# Substitutions in an antibody Fv against the Veg protein

The target was the Veg protein from Fretibacterium.

Target sequence: MPRTLTSIKNEINSYKGRLVRCRTSKGRNRTEEREGILLDVYPKLFTVYDESISSTVSFSYAEILTREVELEVLS

Starting Fv, numbered sequentially along each chain: VH: QVQLVETGGGLVQPGGSLRLSCEASEITISKNIMTWVRQAPGKGLEWVSLIISDTYSDLSDSLKGRFTVSRDNSKNTMNLEMNSLRAGDTAVYYCARLTFRRHFYMDVWGQGTTVTVSS VL: AIQLTQSPSSLSASVGDRVTITCQATHDISYALNWYQQKPGKAPKLLIYDASKLQTGVPSRFSGSGFGTTFTFTISSLQPEDIATYFCHQGVTYNGIFGPGTKVEIK

The two are predicted to dock like this:
């Protein structure tokens, strides 16, 4: 089944409340990595609570589709 | 050293309200994920709610609309406001810190406070 | 939703006996299984997290193992102070449920 924004959102929704790792490509061989709790799933984005900075970060499903952000379930 | 102490339990009639408080020492509630867990007499443990941050909390589906969880960072307390109480809410209510290495677990627990809902 | 069962529901054993408790999950939860001890009239206390990791300060006679859907908790040599109910707990999500508990008594 080809990946769509809808299929990605549905997959992300199934991870609500779990620990995840998000790896963001910054270009020039740079990546940024966050670990946190997947909290809310909105129409175009989801949120991850990063305990290390006591803050919530947003990622779009489009970023997942384009692989600008890669998500791994840890728990 | 690290301690969580619950207060506010008591006897209440059905339909009544109570406010429970969890006061922490040697940990900062605003820097930790805090949880309420309850235990009916002679029964097992049941997850009630948690507060992750000032903008995110969650409750068991059956308790939404009746209970509210909040925290007061200046007093280093977490609170559980319980409304429209029913006999099935009779339990010891514990606060606990939720943490993780790879998966979630509760590493610090309070002594509990007893809520009895009785006509 | 993930459900947990425990067996046995209760047991009675002699001091020095090896005690084994099993927790079953309805879904694969990897290593996301914790064990708590609750002595009569007291709050729960974490003993084992992530299936097999001993919490700081917990005696080495307590151990855990398992992966996926079946998990085992063992007391290698039962002591009088181990009279308690033991609960498993799934740690997949922040709102994980507890097993029904196993009451351990001394003969």
């Amino acid at each position: 089944m080809p990946r769509t924004l809808t299929s990605i959102k549905n997959e992300i929704n199934s991870y609500k409340g779990r620990l995840v790792r998000c790896r963001t490509s910054k270009g020039r061989n740079r990546t940024e990595e966050r670990e946190g709790i997947l909290l809310d799933v909105y129409p175009k984005l989801f949120t991850v609570y990063d305990e290390s900075i006591s803050s919530t970060v947003s990622f779009s499903y489009a970023e997942i589709l384009t692989r600008e952000v890669e998500l791994e379930v840890l728990s | 050293q690290v301690q969580l102490v619950e207060t506010g339990g008591g006897l209440v009639q059905p339909g009544g309200s109570l406010r429970l408080s969890c006061e922490a020492s040697e940990i900062t509630i605003s820097k930790n994920i805090m949880t309420w867990v309850r235990q009916a007499p002679g029964k097992g443990l049941e997850w009630v709610s948690l507060i992750i941050s000032d903008t995110y909390s969650d409750l068991s589906d059956s308790l939404k609309g009746r209970f509210t969880v909040s925290r007061d960072n200046s007093k280093n307390t977490m609170n559980l406001e319980m409304n429209s109480l029913r006999a099935g809410d009779t339990a010891v209510y514990y606060c606990a810190r939720l943490t993780f290495r790879r998966h979630f677990y509760m590493d610090v627990w309070g002594q509990g406070t007893t809520v009895t809902v009785s006509s | 939703a993930i459900q947990l069962t425990q067996s046995p529901s209760s047991l009675s054993a002699s001091v020095g006996d090896r005690v084994t408790i099993t927790c079953q999950a309805t879904h694969d939860i990897s290593y996301a299984l914790n064990w708590y001890q609750q002595k009569p009239g007291k709050a729960p206390k974490l003993l084992i997290y992530d299936a097999s990791k001993l919490q700081t300060g917990v005696p080495s006679r307590f151990s855990g193992s398992g992966f996926g859907t079946t998990f085992t908790f063992t007391i290698s040599s039962l002591q009088p102070e181990d009279i308690a109910t033991y609960f498993c707990h799934q740690g997949v999500t922040y709102n994980g449920i507890f097993g029904p508990g196993t009451k351990v008594e001394i003969k």

Every structure and outcome you will meet here was computed, and none was checked by experiment.

## Heavy p.Ile33Ala, p.Met106Val; light p.Gly91Ala, p.Thr93Ser

Our first mutant ranked lower than its parent, the starting design. Heavy Ile33 had brushed target Ile37 and Glu51, and light Gly91 target Ser75; neither alanine kept a steady contact. Light Ser93 still rested on target Gly17, and heavy 106 stayed out of contact. Heavy Ser53 also left target Tyr49, so small losses may have added up.

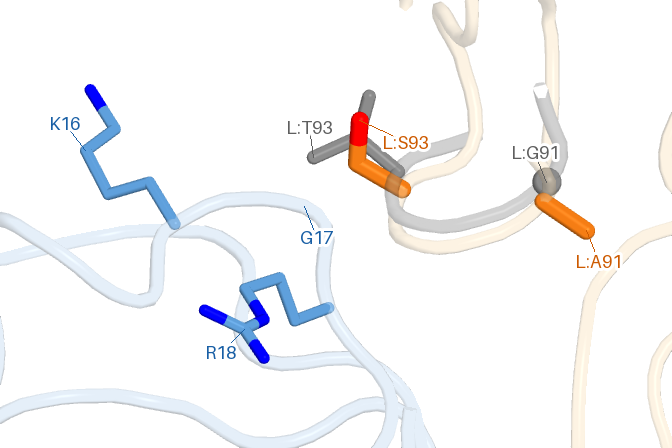
Light p.Thr93Ser and p.Gly91Ala near target Lys16, Gly17 and Arg18, with old side chains gray, new ones orange and the target blue. The close-ups each come from a single predicted structure, whose polar contacts are dashed; the discussion ignores those that don't recur across predictions.

## Heavy p.Asn32Gly, p.Ile33Val, p.Ser53Arg, p.Phe104Met

The predicted effect here was negative. Heavy Val33 packed against target Tyr49, and heavy Arg53 hydrogen-bonded to the backbone of target Ser54. In CDR-H3, methionine kept the phenylalanine's partners, target Arg18, Leu19 and Ile37. But light Val92 lost its backbone hydrogen bond to target Ser75, and a flexible methionine may have replaced the ring poorly.

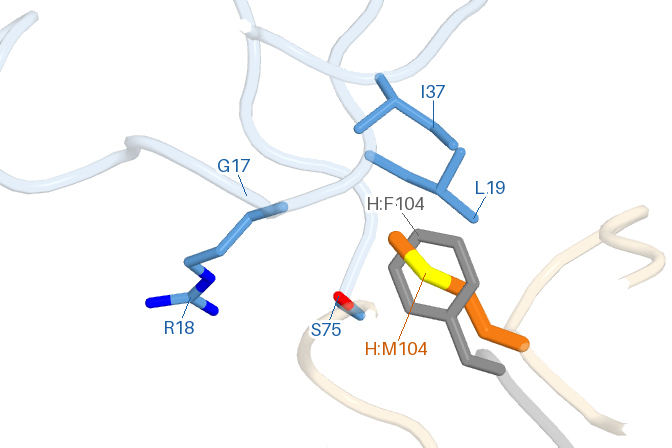
Heavy p.Phe104Met beside target Arg18, Leu19 and Ile37.

## Heavy p.Ser53Asp, p.Met106Phe; light p.Lys53Asn, p.Asn95Ser

This mutant ranked about level with the parent, which stayed in place. Heavy Asp53 only grazed target Tyr49 and Thr56, where serine had packed against Tyr49. The other positions had no steady target contact before or after, which fitted the neutral result.

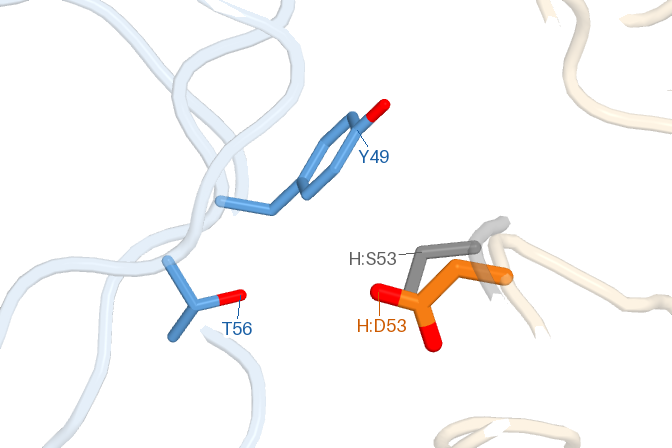
Heavy p.Ser53Asp with target Tyr49 and Thr56.

## Heavy p.Ile52Val, p.Tyr56Trp, p.Phe100Asn; light p.Val92Tyr

These substitutions were computed to be strongly unfavorable, and the mutant could not be placed reliably on the target. Consider what they disturbed: heavy Ile52 on target Tyr49, heavy Tyr56 on target Leu39 and Asp40, heavy Phe100 on target Leu19 and Glu51, and light Val92 on target Arg18. Losing the hydrophobic ring at heavy 100 was one plausible cause, though nothing isolated it.

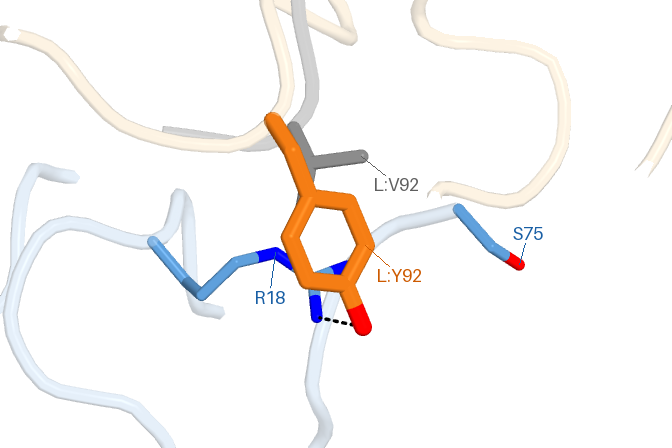
Light p.Val92Tyr with target Arg18 and Ser75.

## Heavy p.Ile33Tyr, p.Tyr56Val

This pair was predicted to bind more weakly. Heavy Tyr33 did gain a hydrogen bond to target Glu51. In CDR-H2, however, the shorter heavy Val56 touched target Leu39 and Tyr49 but no longer Asp40. Heavy Phe104 slipped off target Arg18, and heavy Lys64 approached the like-charged target Lys16. Those costs apparently outweighed the new bond.

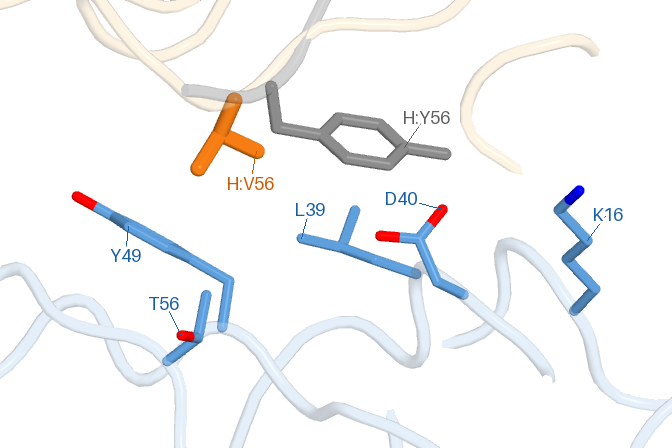
Heavy p.Tyr56Val among target Leu39, Asp40 and Tyr49.

## Light p.Val92Arg, p.Tyr94Leu

With these CDR-L3 substitutions, the design ranked lower. Light Arg92 added a hydrogen bond to the backbone of target Ser75, but set a positive charge beside target Arg18, probably a liability. Light Leu94 preserved the tyrosine's main-chain bond to target Gly17 and its packing on Ile37, while light Thr93 lost hold of that glycine.

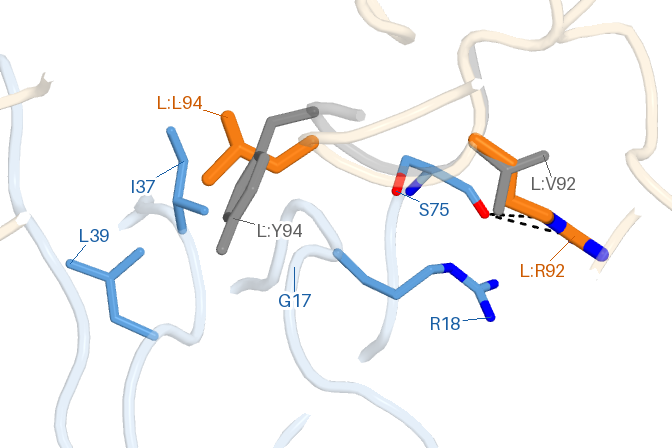
Light p.Val92Arg and p.Tyr94Leu near target Gly17, Arg18, Ile37 and Ser75.

## Heavy p.Ile33Val; light p.Val92Trp

The predicted effect was positive, and this mutant became the parent. Light Trp92 packed against both target Arg18 and Ser75, its backbone now bonding to Arg18 instead of Ser75. Heavy Arg102 gained a hydrogen bond to the backbone of that serine, and light Ser30 packed against it.

Why might tryptophan suit this spot? A broad, electron-rich ring makes a good neighbor for arginine. Heavy Val33 only skimmed the target, as isoleucine had, so tryptophan was the likelier contributor, though it was never tested alone.

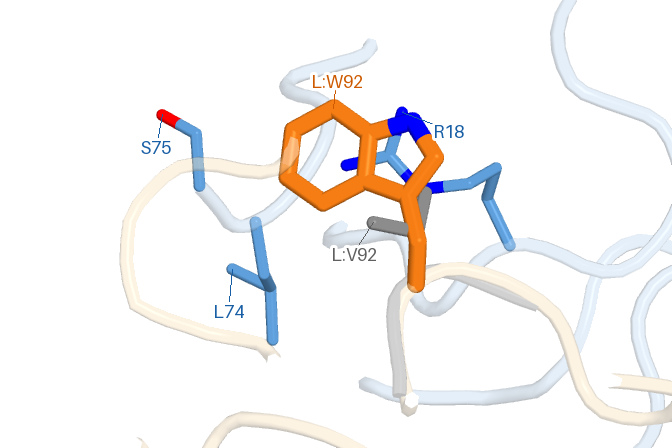
Light p.Val92Trp beside target Arg18, Leu74 and Ser75.

## Heavy p.Lys31His, p.Arg102Lys

Against the new parent, this mutant ranked far lower. Heavy His31 lost the lysine's faint contact with target Glu51. Heavy Lys102 kept the bond to the backbone of target Ser75 and no longer lay close to the like-charged target Arg21. The contacts did not explain so large a drop.

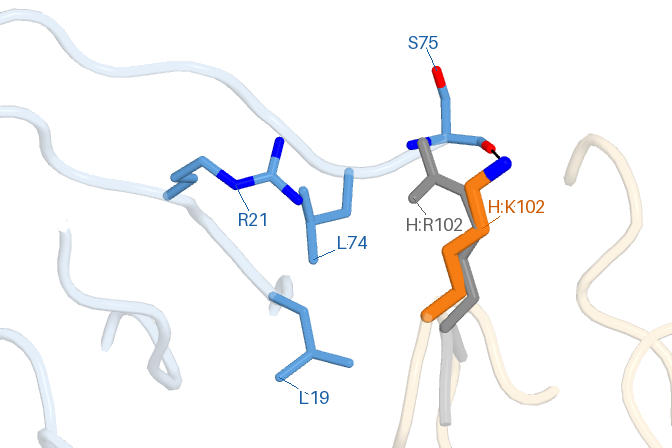
Heavy p.Arg102Lys near target Arg21, Leu74 and Ser75.

## Heavy p.Arg102Trp; light p.Trp92Gln

Much weaker binding was predicted for this combination. Heavy Trp102 packed on target Leu74 but gave up the arginine's bond to target Ser75. Light Gln92 bonded to that serine, yet lost the backbone bond to target Arg18, and light Ser30 disengaged. Extra polar bonding seemed a poor trade for the parent's ring and arginine.

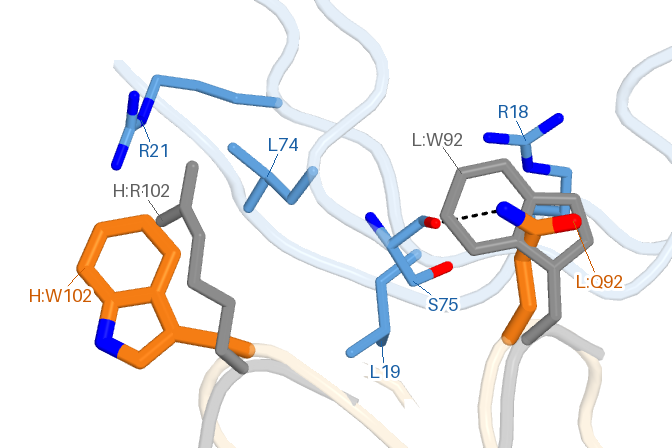
Light p.Trp92Gln and heavy p.Arg102Trp around target Arg18, Leu74 and Ser75.

## Heavy p.His103Met, p.Met106Phe

This mutant ranked higher, and both substitutions were carried forward. Heavy Met103 packed on target Ser75 just as histidine had, and heavy 106 still made no steady contact, so the contacts left the gain unexplained. Perhaps a pliable, nonpolar side chain fitted the end of the target chain better. Recall that heavy Phe106 had already appeared in a neutral mutant.

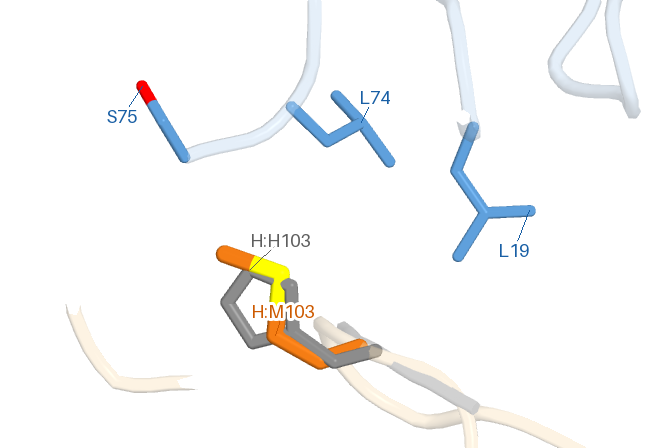
Heavy p.His103Met with target Leu19, Leu74 and Ser75.

## Heavy p.Lys31Arg, p.Ser53Thr, p.Tyr56Trp; light p.Thr93Ile

Together these were computed to be favorable, giving us a new parent. Heavy Trp56 kept the packing on target Leu39 and Asp40 and added a hydrogen bond to Asp40. An indole can do both jobs, covering a leucine while donating to an acid. Heavy Thr53 stayed on target Tyr49, which heavy Arg31 now brushed, and light Ile93 stayed on target Gly17 and Arg18. The new bond may have helped, but the credit belonged to the set.

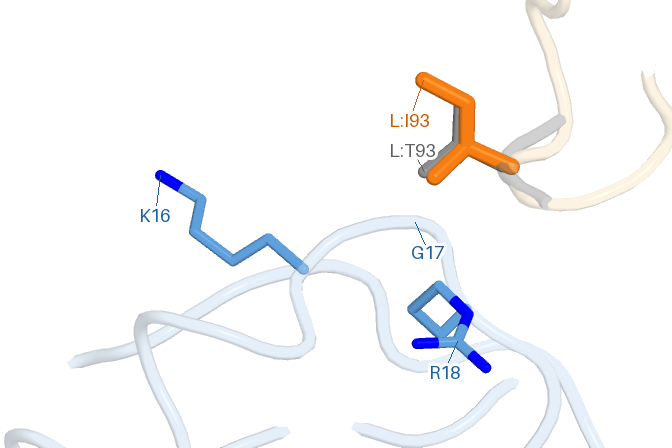
Light p.Thr93Ile beside target Lys16, Gly17 and Arg18.

## Heavy p.Arg31Lys, p.Thr99Pro; light p.Trp92Val, p.Ile93Thr

The predicted effect was strongly negative. Apart from the proline, these restored starting residues. Light Val92 moved its backbone bond from target Arg18 back to Ser75, while heavy Arg102 and light Ser30 let go of that serine, again suggesting that tryptophan organized this corner. Heavy Pro99 lost a faint contact with target Glu51 and may have reshaped CDR-H3.

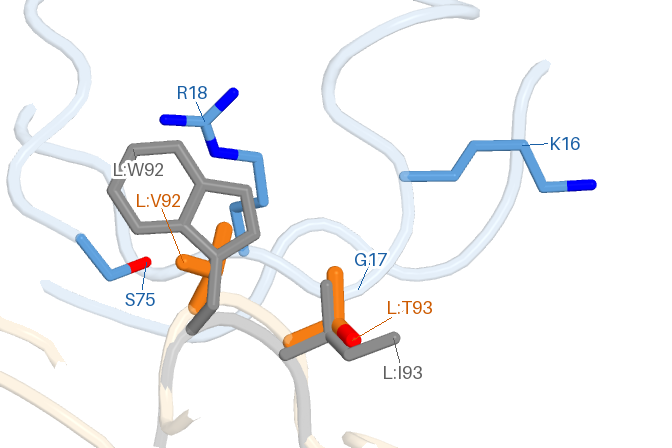
Light p.Trp92Val and p.Ile93Thr near target Gly17, Arg18 and Ser75.

## Heavy p.Thr99Tyr, p.Phe104His

This mutant fell far lower in rank, and no trustworthy complex emerged. In the parent, heavy Phe104 had covered target Leu19 and Ile37, a greasy patch that polar histidine would probably suit poorly. A bulky tyrosine at heavy 99, where threonine had only grazed target Glu51, might also have crowded the loop.

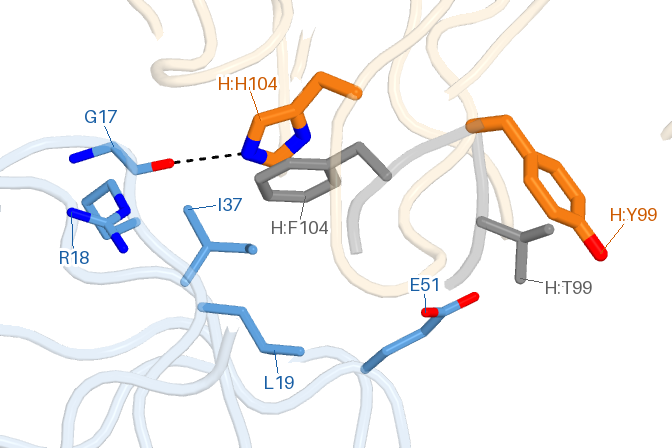
Heavy p.Phe104His and p.Thr99Tyr with target Leu19, Ile37 and Glu51.

## Heavy p.Ile52Leu; light p.Tyr94Phe

Conservative as they looked, these substitutions were computed to be unfavorable. Heavy Leu52 still packed on target Leu39 and Tyr49. Light Phe94 kept its main-chain bond to target Gly17 and reached Ile37. Farther away, heavy Met103 lost a contact the parent had made with target Leu74, and light Ser30 left target Ser75, hinting at a subtle shift in fit.

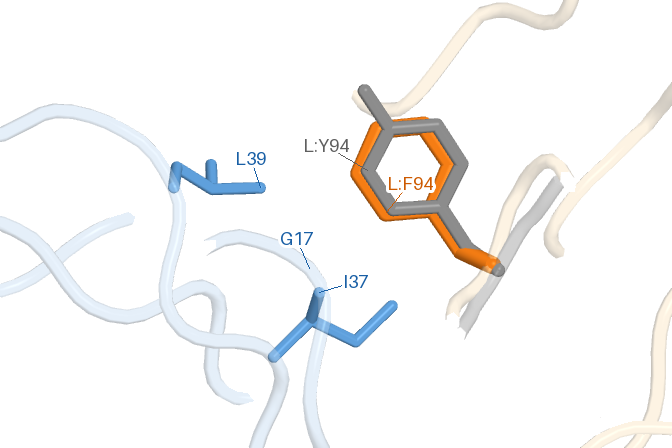
Light p.Tyr94Phe beside target Gly17, Ile37 and Leu39.

## Heavy p.Ser30Thr, p.Phe100Ile, p.Phe104Leu; light p.Trp92Tyr

Here the prediction was for weaker binding. Heavy Ile100 moved from target Leu19 to Ile37, Tyr49 and Glu51, while heavy Leu104 kept Leu19 but lost Ile37. Light Tyr92 added a hydrogen bond to target Arg18, but it left target Ser75, as did heavy Arg102 and Met103. The smaller side chains apparently could not span the same surface. Heavy 30 remained peripheral.

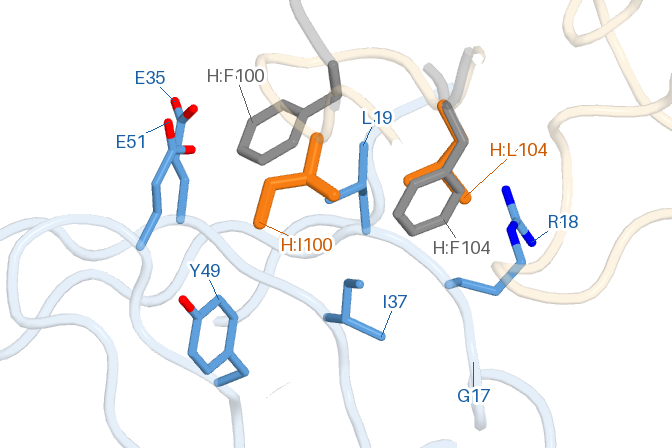
Heavy p.Phe100Ile and p.Phe104Leu among target Leu19, Ile37, Tyr49 and Glu51.

## Heavy p.Trp56Val, p.Phe104Leu

Replacing these aromatic residues had a large negative predicted effect. Heavy Val56 retained target Leu39 but lost both the packing and the hydrogen bond with Asp40. Heavy Leu104 kept target Leu19 and Ile37 this time. Notice that valine at heavy 56 had missed the aspartate before, which made it a likely contributor.

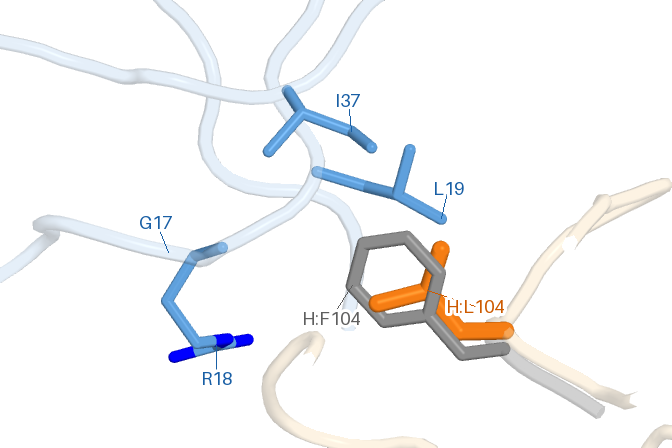
Heavy p.Phe104Leu with target Leu19 and Ile37.

## Heavy p.Thr99Ile; light p.Tyr94Ala

This mutant was predicted to bind much more weakly. Light Ala94 kept the main-chain bond to target Gly17 but no longer packed against it. Glycine leaves its backbone exposed, and a flat ring may cover that better than a methyl group. Heavy Ile99 lost the threonine's faint contact with target Glu51, so either substitution could have mattered.

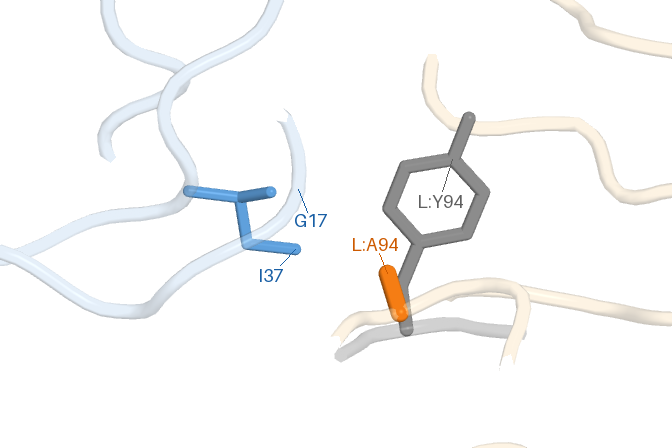
Light p.Tyr94Ala beside target Gly17 and Ile37.

## What the predictions favored

So where did we end up? The best design carried heavy p.Lys31Arg, p.Ile33Val, p.Ser53Thr, p.Tyr56Trp, p.His103Met and p.Met106Phe, with light p.Val92Trp and p.Thr93Ile. It ranked far higher than the start, with a confidently predicted interface.

Final sequence: VH: QVQLVETGGGLVQPGGSLRLSCEASEITISRNVMTWVRQAPGKGLEWVSLIITDTWSDLSDSLKGRFTVSRDNSKNTMNLEMNSLRAGDTAVYYCARLTFRRMFYFDVWGQGTTVTVSS VL: AIQLTQSPSSLSASVGDRVTITCQATHDISYALNWYQQKPGKAPKLLIYDASKLQTGVPSRFSGSGFGTTFTFTISSLQPEDIATYFCHQGWIYNGIFGPGTKVEIK

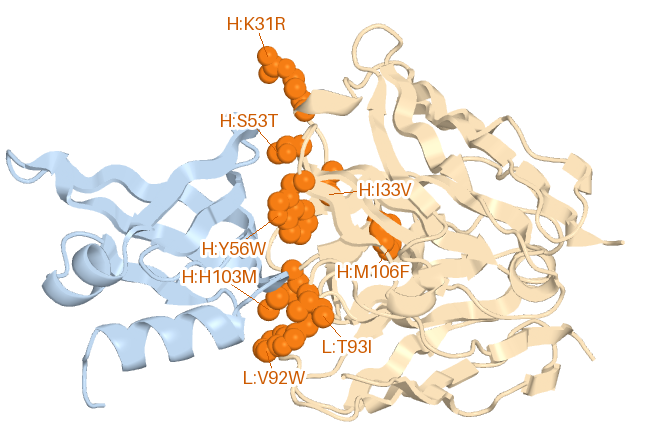
The final complex, with the target pale blue, the binder pale orange and side chains that differ from the start as orange spheres.

Let me leave you with what this target seemed to want, remembering that substitutions always came in groups. Along target Gly17 and Arg18, the predictions favored a CDR-L3 making backbone hydrogen bonds, with tryptophan at light 92, isoleucine at 93 and tyrosine at 94. Over target Leu19 and Ile37, they favored hydrophobic rings, heavy Phe100 and Phe104.

At target Leu39, Asp40 and Tyr49, they favored branched heavy Ile52 and Thr53 beside a large hydrogen-bond donor, heavy Trp56. At target Leu74 and Ser75, they favored nonpolar heavy Met103, with heavy Arg102 bonding to the serine's backbone and light Ser30 packed alongside.

They argued against shrinking the aromatic side chains, making heavy 100 or 104 polar, putting a positive charge at light 92 beside target Arg18, and replacing heavy Thr99 or Arg102.